The target is a BD-FAE-like domain-containing protein from Planctomycetaceae.

Target sequence: MKAFSIRFYIELCMALLDAKRAVRLVRHHTNEWGLDSYQIGIAGYSAGGNLAMNLAANFDSGDPQATDPVEGESSRPDFAIGLATWHWRQKTSPFTFRKDSPPVFLVHATNDGIKGGAPIEMPKEIEADLLKLSVPVKLALFDVGAHGVGNLIPQRVKRGFPPAKWPELFLSWYQSLN

Starting binder: SEFRRLLRGREAEIDVFAIPPDPDRGFRVKRFDPSAPPGEPRLDEEDPEAQAIAEALRRALRRLRR

The two are predicted to dock like this:
């Protein structure tokens, strides 16, 4: 972990706390918002994808003794989706998935990472780690789209741009796990 | 740092999705910006990119459950 300073680690922890709070908040309002029996998941693009993966690795069951009742809720997402996910290269990953991590779906373009963005090695490292733990994982690869592969711009949807199918691919895969 | 810069752009945003137990119920999505002040995630149900994903998921669920 020599690649991370204490300050940099604090930044990662603060973003993770916000992602945890977002999931707790939705769970806390489940009854009020009519979400009983819904499955609550998280999705992120690029650095947001990295944040979604970090939450899938570092969730908690909440603190039932917290004075803020939102903080009593679980931060575990029921699924996590990474779109053109940025990830730490080998030796410097700040998190490790666990056997009870939720199912993970990854969308990536093989032409990402040529002039920045997220090279294909990043989602492949995530996939490999989850496979080793027998956590359900699916990497949907496309040969077009670059770092914008997961974006559902209306023109792309209308023209049948192949990556625009990723939501259907996710749901088909996710439902097959039940 | 580079990672901090990435977290503060719109590329660091995440969406929280609620998938219904049956296709007749609506999908819900909330987007938040993790660069907002700590402890108060801003949840935005009106974000057009998040809504596009939610609509695509809704259509897909209807097709798969038929």
């Amino acid at each position: 972990m020599k690649a991370f300073s204490i300050r940099f680690y604090i930044e990662l922890c603060m973003a993770l706390l916000d992602a945890k709070r977002a999931v707790r908040l939705v769970r806390h309002h489940t009854n009020e918002w009519g979400l009983d029996s819904y499955q609550i998941g998280i999705a992120g693009y690029s650095a947001g994808g990295n944040l979604a993966m970090n939450l899938a690795a570092n969730f908690d069951s909440g603190d039932p003794q917290a004075t803020d009742p939102v903080e009593g809720e679980s931060s575990r997402p029921d699924f996590a989706i990474g779109l053109a996910t940025w990830h730490w290269r080998q030796k410097t990953s700040p998190f490790t998935f666990r056997k009870d991590s939720p199912p993970v779906f990854l969308v990536h373009a093989t032409n990402d990472g040529i002039k920045g963005g997220a090279p294909i090695e990043m989602p492949k490292e995530i996939e490999a780690d989850l496979l080793k733990l027998s956590v359900p994982v699916k990497l949907a690869l496309f040969d077009v789209g670059a770092h914008g592969v997961g974006n559902l711009i209306p023109q792309r949807v209308k023209r049948g741009f192949p990556p625009a199918k990723w939501p259907e691919l996710f749901l088909s895969w996710y439902q097959s796990l039940n | 740092s580079e990672f901090r810069r990435l977290l503060r752009g719109r590329e660091a945003e995440i969406d929280v999705f609620a998938i219904p137990p049956d296709p007749d119920r609506g999908f819900r999505v909330k987007r938040f910006d993790p660069s907002a002040p700590p402890g108060e995630p801003r949840l935005d149900e009106e974000d057009p990119e998040a809504q596009a994903i939610a609509e695509a998921l809704r259509r897909a669920l209807r097709r798969l459950r038929r």

All structures and binding effects described here are predicted by computer rather than measured in a laboratory.

What does R4S do in the binder's first helix, where Arg4 forms a salt bridge with target Glu11 and lies near the like-charged target Arg7?

Predicted binding is about the same, so the starting design remains the current lead. Ser4 hydrogen-bonds to Glu11, which, with less charge repulsion, may offset the lost bridge.

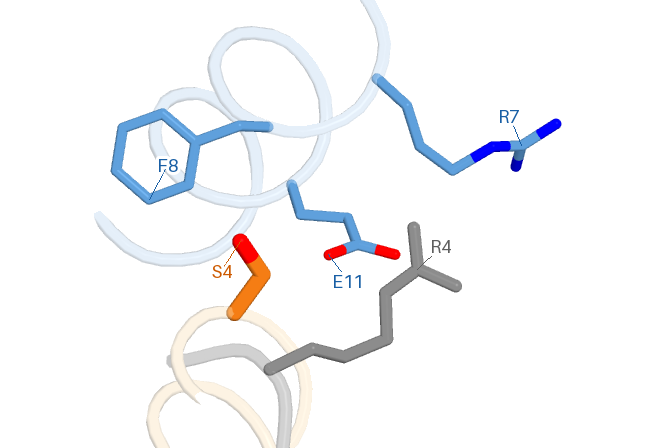
R4S, with the old side chain gray, the new one orange, and target Arg7, Phe8 and Glu11 blue. Here and below, any dashes link polar atoms that lie close in one sampled model; the text follows the consensus of the predictions, so the two can differ.

How does L6W+L57G fare, given that first-helix Leu6 touches target Trp86 and second-helix Leu57 meets target Pro167, Phe170 and Leu171?

This variant is predicted to bind more weakly and is dropped. It cannot be placed reliably on the target. Glycine removes a hydrophobic side chain and may loosen the helix, but the bulky tryptophan could also be responsible.

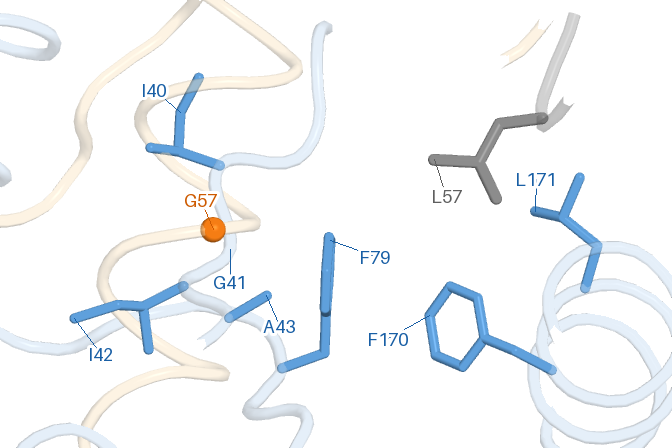
L57G overlaid on the earlier pose, near target Phe79, Phe170 and Leu171.

What about I14N+I19V? Ile14, in the first strand, contacts target Ala19, Ile42, Gly48 and Leu51. Ile19, in the following loop, touches target Phe79 and Phe170 and shares a backbone hydrogen bond with target Gln39.

The pair is predicted to bind much more tightly and becomes the current lead. Asn14 hydrogen-bonds to the backbone of target Ala43 and Gly48, while Val19 keeps the Gln39 bond and adds a backbone bond to target Asp36. Binder Phe17 gains contacts with target Gly41 and Ile81, though binder Glu11 loses its bonds to target Ser46 and Gly48. Satisfying the target's polar backbone may help, but this variant cannot separate the two mutations.

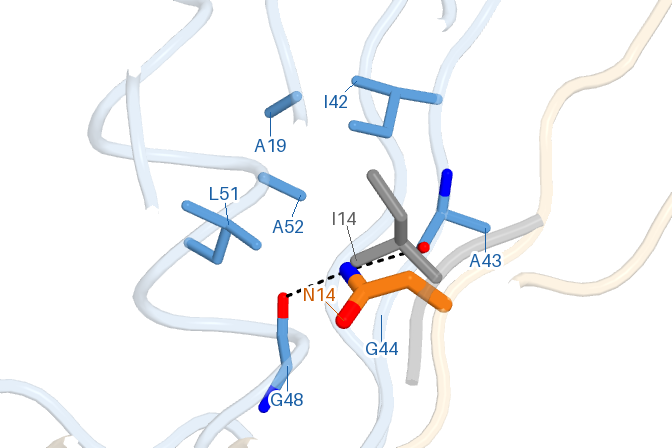
I14N among target Ile42, Ala43, Gly48 and Leu51.

What follows from A18W+P38K, when first-strand Ala18 rests against target Leu35 and loop residue Pro38 against target Met14?

The variant is predicted to bind far more weakly, and neither mutation is kept. No dependable bound structure emerges. Tryptophan may crowd the strand, or losing proline may relax the loop.

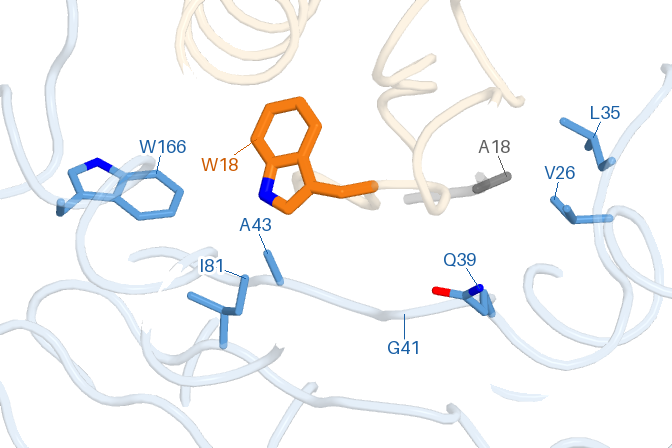
A18W superimposed on the earlier pose, with target Val26, Leu35 and Gln39.

And G39A, at a loop glycine whose backbone hydrogen-bonds to target Asp18?

It is predicted to bind much more weakly and is set aside. Its placement is uncertain, but the loop may need a backbone shape or a close approach that only glycine allows.

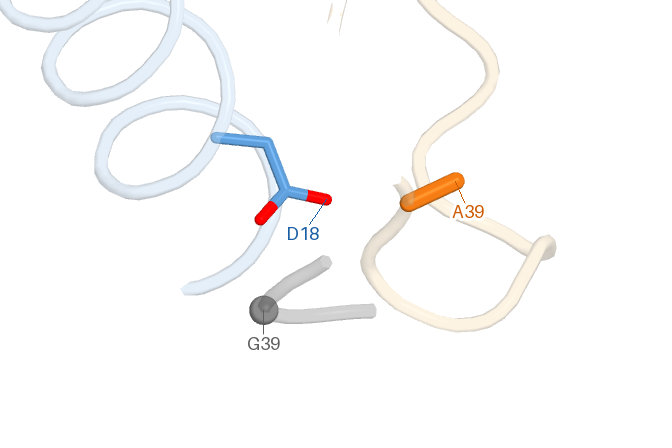
G39A overlaid on the earlier pose, beside target Asp18.

How does D15I+I53V compare? First-strand Asp15 pairs through its backbone with target Ala43, and second-helix Ile53 touches target Leu152 and Trp166.

The prediction is that it binds more weakly, so the current lead stands. Both new residues keep those contacts, leaving no clear local explanation. Elsewhere some contacts form, while binder Val16 loses target Val26 and binder Val19 loses its bond to target Asp36.

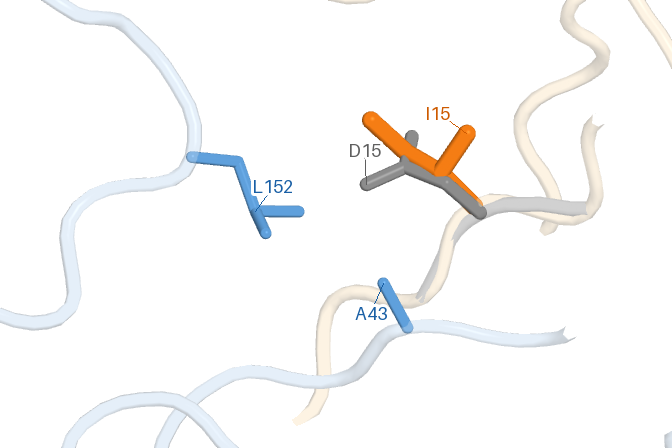
D15I with target Ala43 and Leu152.

What happens with P21F+F32K, where loop residue Pro21 touches target Leu35 and second-strand Phe32 lies against target Ala19 and Ala22?

Predicted to bind far more weakly, this variant is discarded. The model finds no convincing arrangement for it. Placing a charge against two nonpolar alanines could be costly, although P21F may contribute.

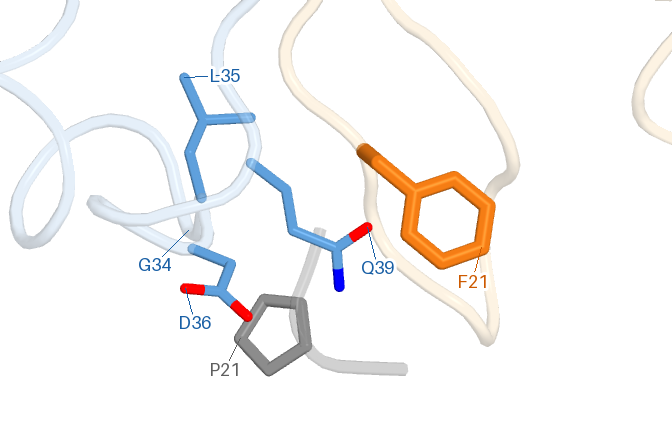
P21F laid over the earlier pose, near target Gly34, Leu35 and Asp36.

What is the effect of F27W, at a loop residue that contacts target Phe170 and Leu171?

The variant is predicted to bind more tightly and takes over as the current lead. Trp27 meets the same residues, and its larger ring probably covers this hydrophobic patch more fully. Binder Glu40 also gains a salt bridge to target Arg21, and binder Val16 reaches target Ala22.

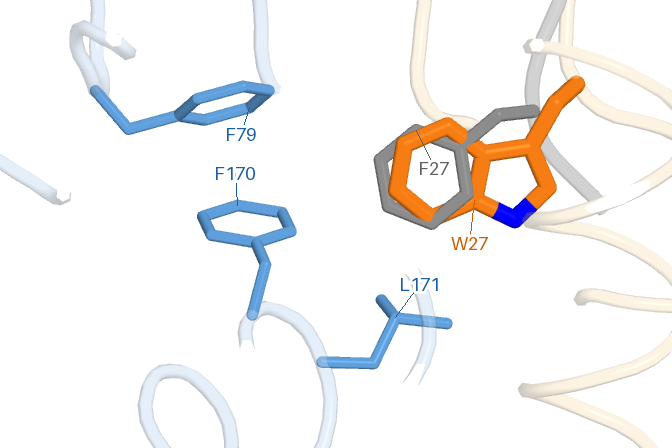
F27W beside target Phe79, Phe170 and Leu171.

Where does L7V+L43V leave the design? First-helix Leu7 touches target Ala47, and third-strand Leu43 touches target Ala22 and Leu25.

It is predicted to bind much more weakly, so both leucines stay. With no trustworthy bound structure, the cause is open: valine may be too short at either site, and it also suits helices less well.

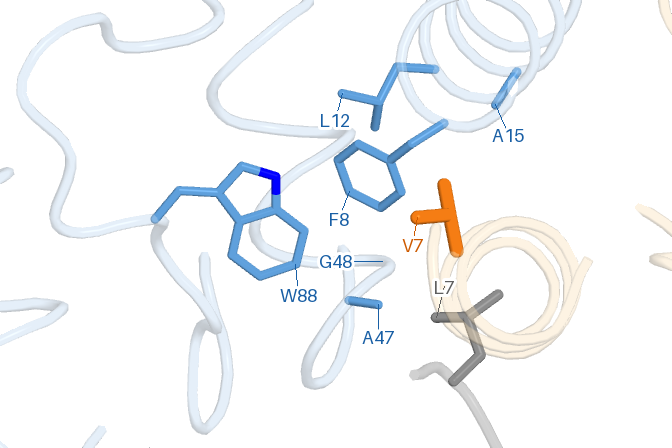
L7V superimposed on the earlier pose, near target Leu12, Ala15 and Ala47.

What does the reversal V19I show? In the current lead, Val19 touches target Gln39 and Phe79 and bonds to the Gln39 backbone.

With isoleucine restored, the design is predicted to bind far more weakly, and valine is retained. Ile19 keeps the backbone bond and reaches target Phe170 and Tyr174, but binder Phe17 loses target Gly41 and binder Gly39 loses its bond to target Asp18. The extra bulk may disturb the fit elsewhere. Valine therefore matters in its own right, at least alongside binder Trp27.

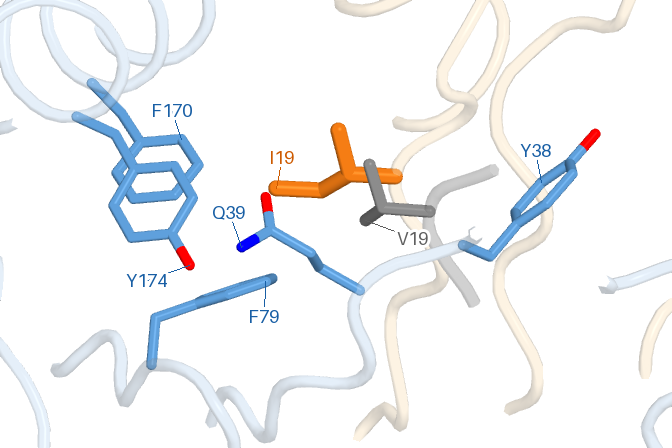
V19I among target Gln39, Phe79, Phe170 and Tyr174.

How does V19F do, replacing that same valine next to target Gln39 and Phe79?

It too is predicted to bind much more weakly and is not kept. Phe19 makes backbone bonds to target Asp36 and Gln39 and reaches target Leu171 and Tyr174, but the binder shifts and its Glu40 salt bridge disappears. Both larger side chains suggest that fit matters more here than added hydrophobic contact.

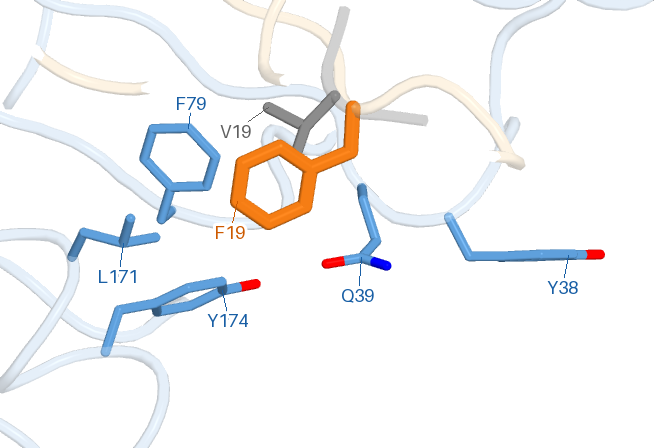
V19F with target Gln39, Phe79, Leu171 and Tyr174.

What about E40R, where loop residue Glu40 pairs with target Arg21 and leans on target Leu25?

This variant is predicted to bind far more weakly, leaving the current lead in place. Its bound position is unresolved, but repulsion between the two arginines is a plausible cause.

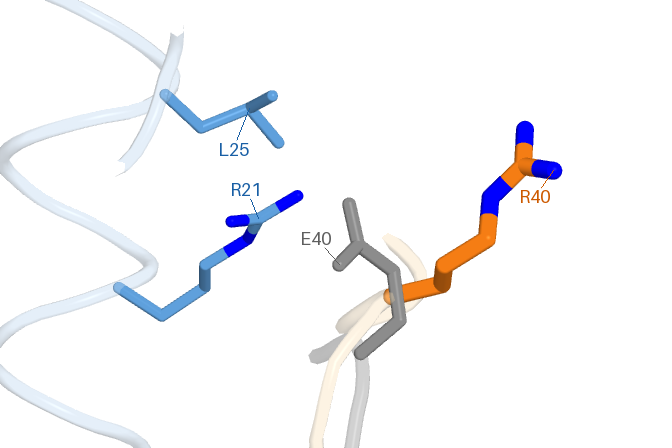
E40R near target Arg21 and Leu25.

What comes of E2K+A18L? First-helix Glu2 hydrogen-bonds to target Ser5 and touches target Phe8, while Ala18 now contacts target Tyr38.

The pair is predicted to bind much more weakly and is rejected. Lys2 finds no lasting partner, and Leu18 meets target Ala22 and Ile42 in a shifted pose. Hydrogen bonds from binder Glu13 to target Tyr45 and from binder Asn14 to target Ala43 are lost. As with tryptophan, bulk at position 18 may displace the strand, though neither mutation is tested alone.

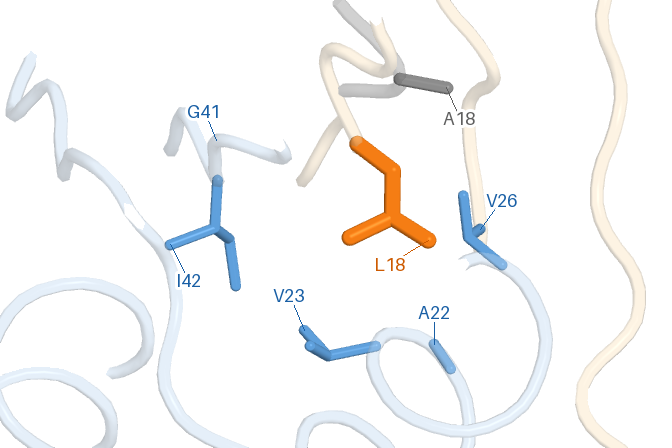
A18L, with the old binder overlaid on the new pose, near target Ala22, Val26 and Ile42.

How does the design respond to F17L+P41Q? First-strand Phe17 bonds to the backbone of target Gly41 and contacts it along with Ala43, Phe79 and Ile81. Loop residue Pro41 sits against target Arg21, Ala22 and Leu25.

It is predicted to bind far more weakly, so neither mutation goes forward. The new contacts cannot be assigned with confidence. Leucine may underfill the ring's space, or glutamine may leave the loop too flexible.

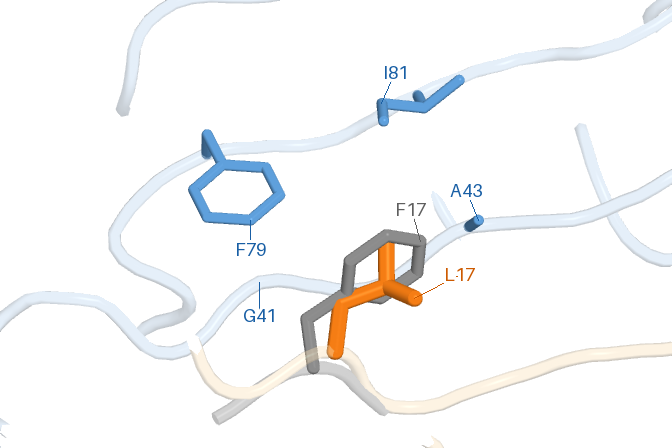
F17L among target Gly41, Ala43, Phe79 and Ile81.

What does P21R do, at a loop proline that now only grazes target Ser37?

The variant is predicted to bind much more tightly and becomes the current lead. Binder Arg21 lies along target Asn31, Gly34, Leu35 and Asp36, hydrogen-bonding to Asn31 and the Leu35 backbone and pairing its own backbone with Gly34. The gain probably reflects both a long polar side chain and a backbone NH, which proline lacks. Phenylalanine also supplies that NH, but its effect cannot be separated from that of F32K.

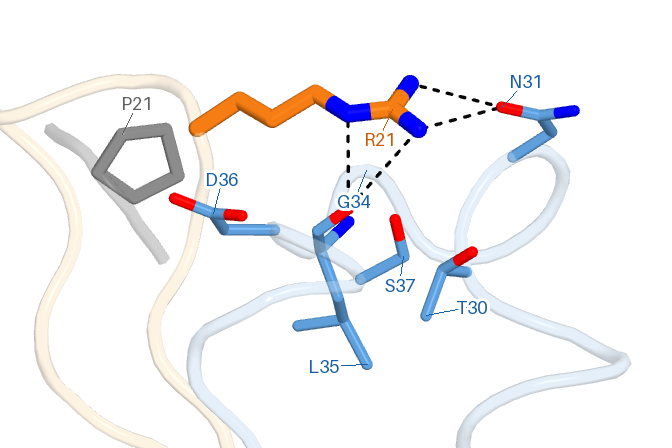
P21R beside target Asn31, Gly34, Leu35 and Asp36.

How does R4S behave in this background, where binder Arg4 still forms its salt bridge with target Glu11?

Predicted binding is again essentially unchanged, and Arg4 stays. Ser4 hydrogen-bonds to Glu11, and binder Phe3 picks up target Trp88. The salt bridge appears replaceable.

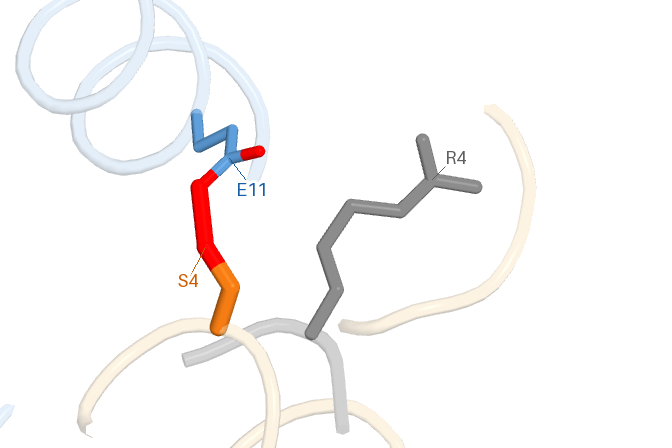
R4S next to target Glu11.

Which design comes out best overall?

It carries I14N+I19V+P21R+F27W and is predicted to bind much more tightly than the start, with a confidently modelled interface.

Final binder: SEFRRLLRGREAENDVFAVPRDPDRGWRVKRFDPSAPPGEPRLDEEDPEAQAIAEALRRALRRLRR

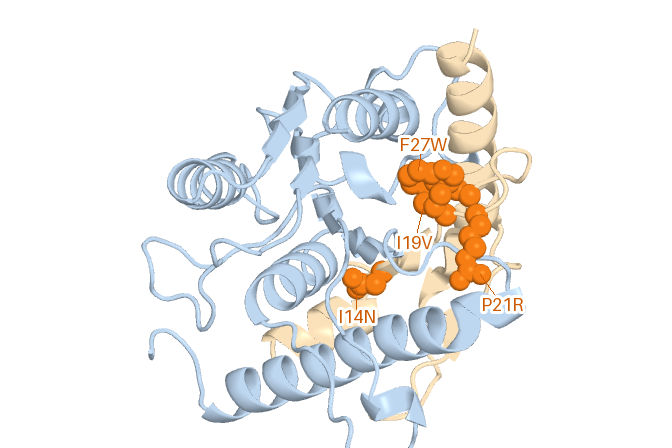
The whole final complex, with the target pale blue, the binder pale orange and side chains that differ from the start as orange spheres.

What does this target want from a binder?

The predictions favor an extended binder segment whose backbone pairs with target Gln39, Gly41, Ala43 and Tyr45. Single mutations support a compact valine at binder position 19, a hydrogen-bonding arginine at 21, and a broad tryptophan at 27 against target Phe170 and Leu171. They also favor glycine over alanine at 39 and glutamate over arginine at 40, while position 4 accepts arginine or serine.

Paired mutations give less certain support for the binder's polar Asn14, small Ala18, aromatic Phe17 and Phe32, leucines at 7, 43 and 57, and prolines at 38 and 41. The predictions argue against extra bulk at 19 or 39, a positive charge facing target Arg21 and, more tentatively, enlarging position 18 or trimming those leucines and aromatic rings.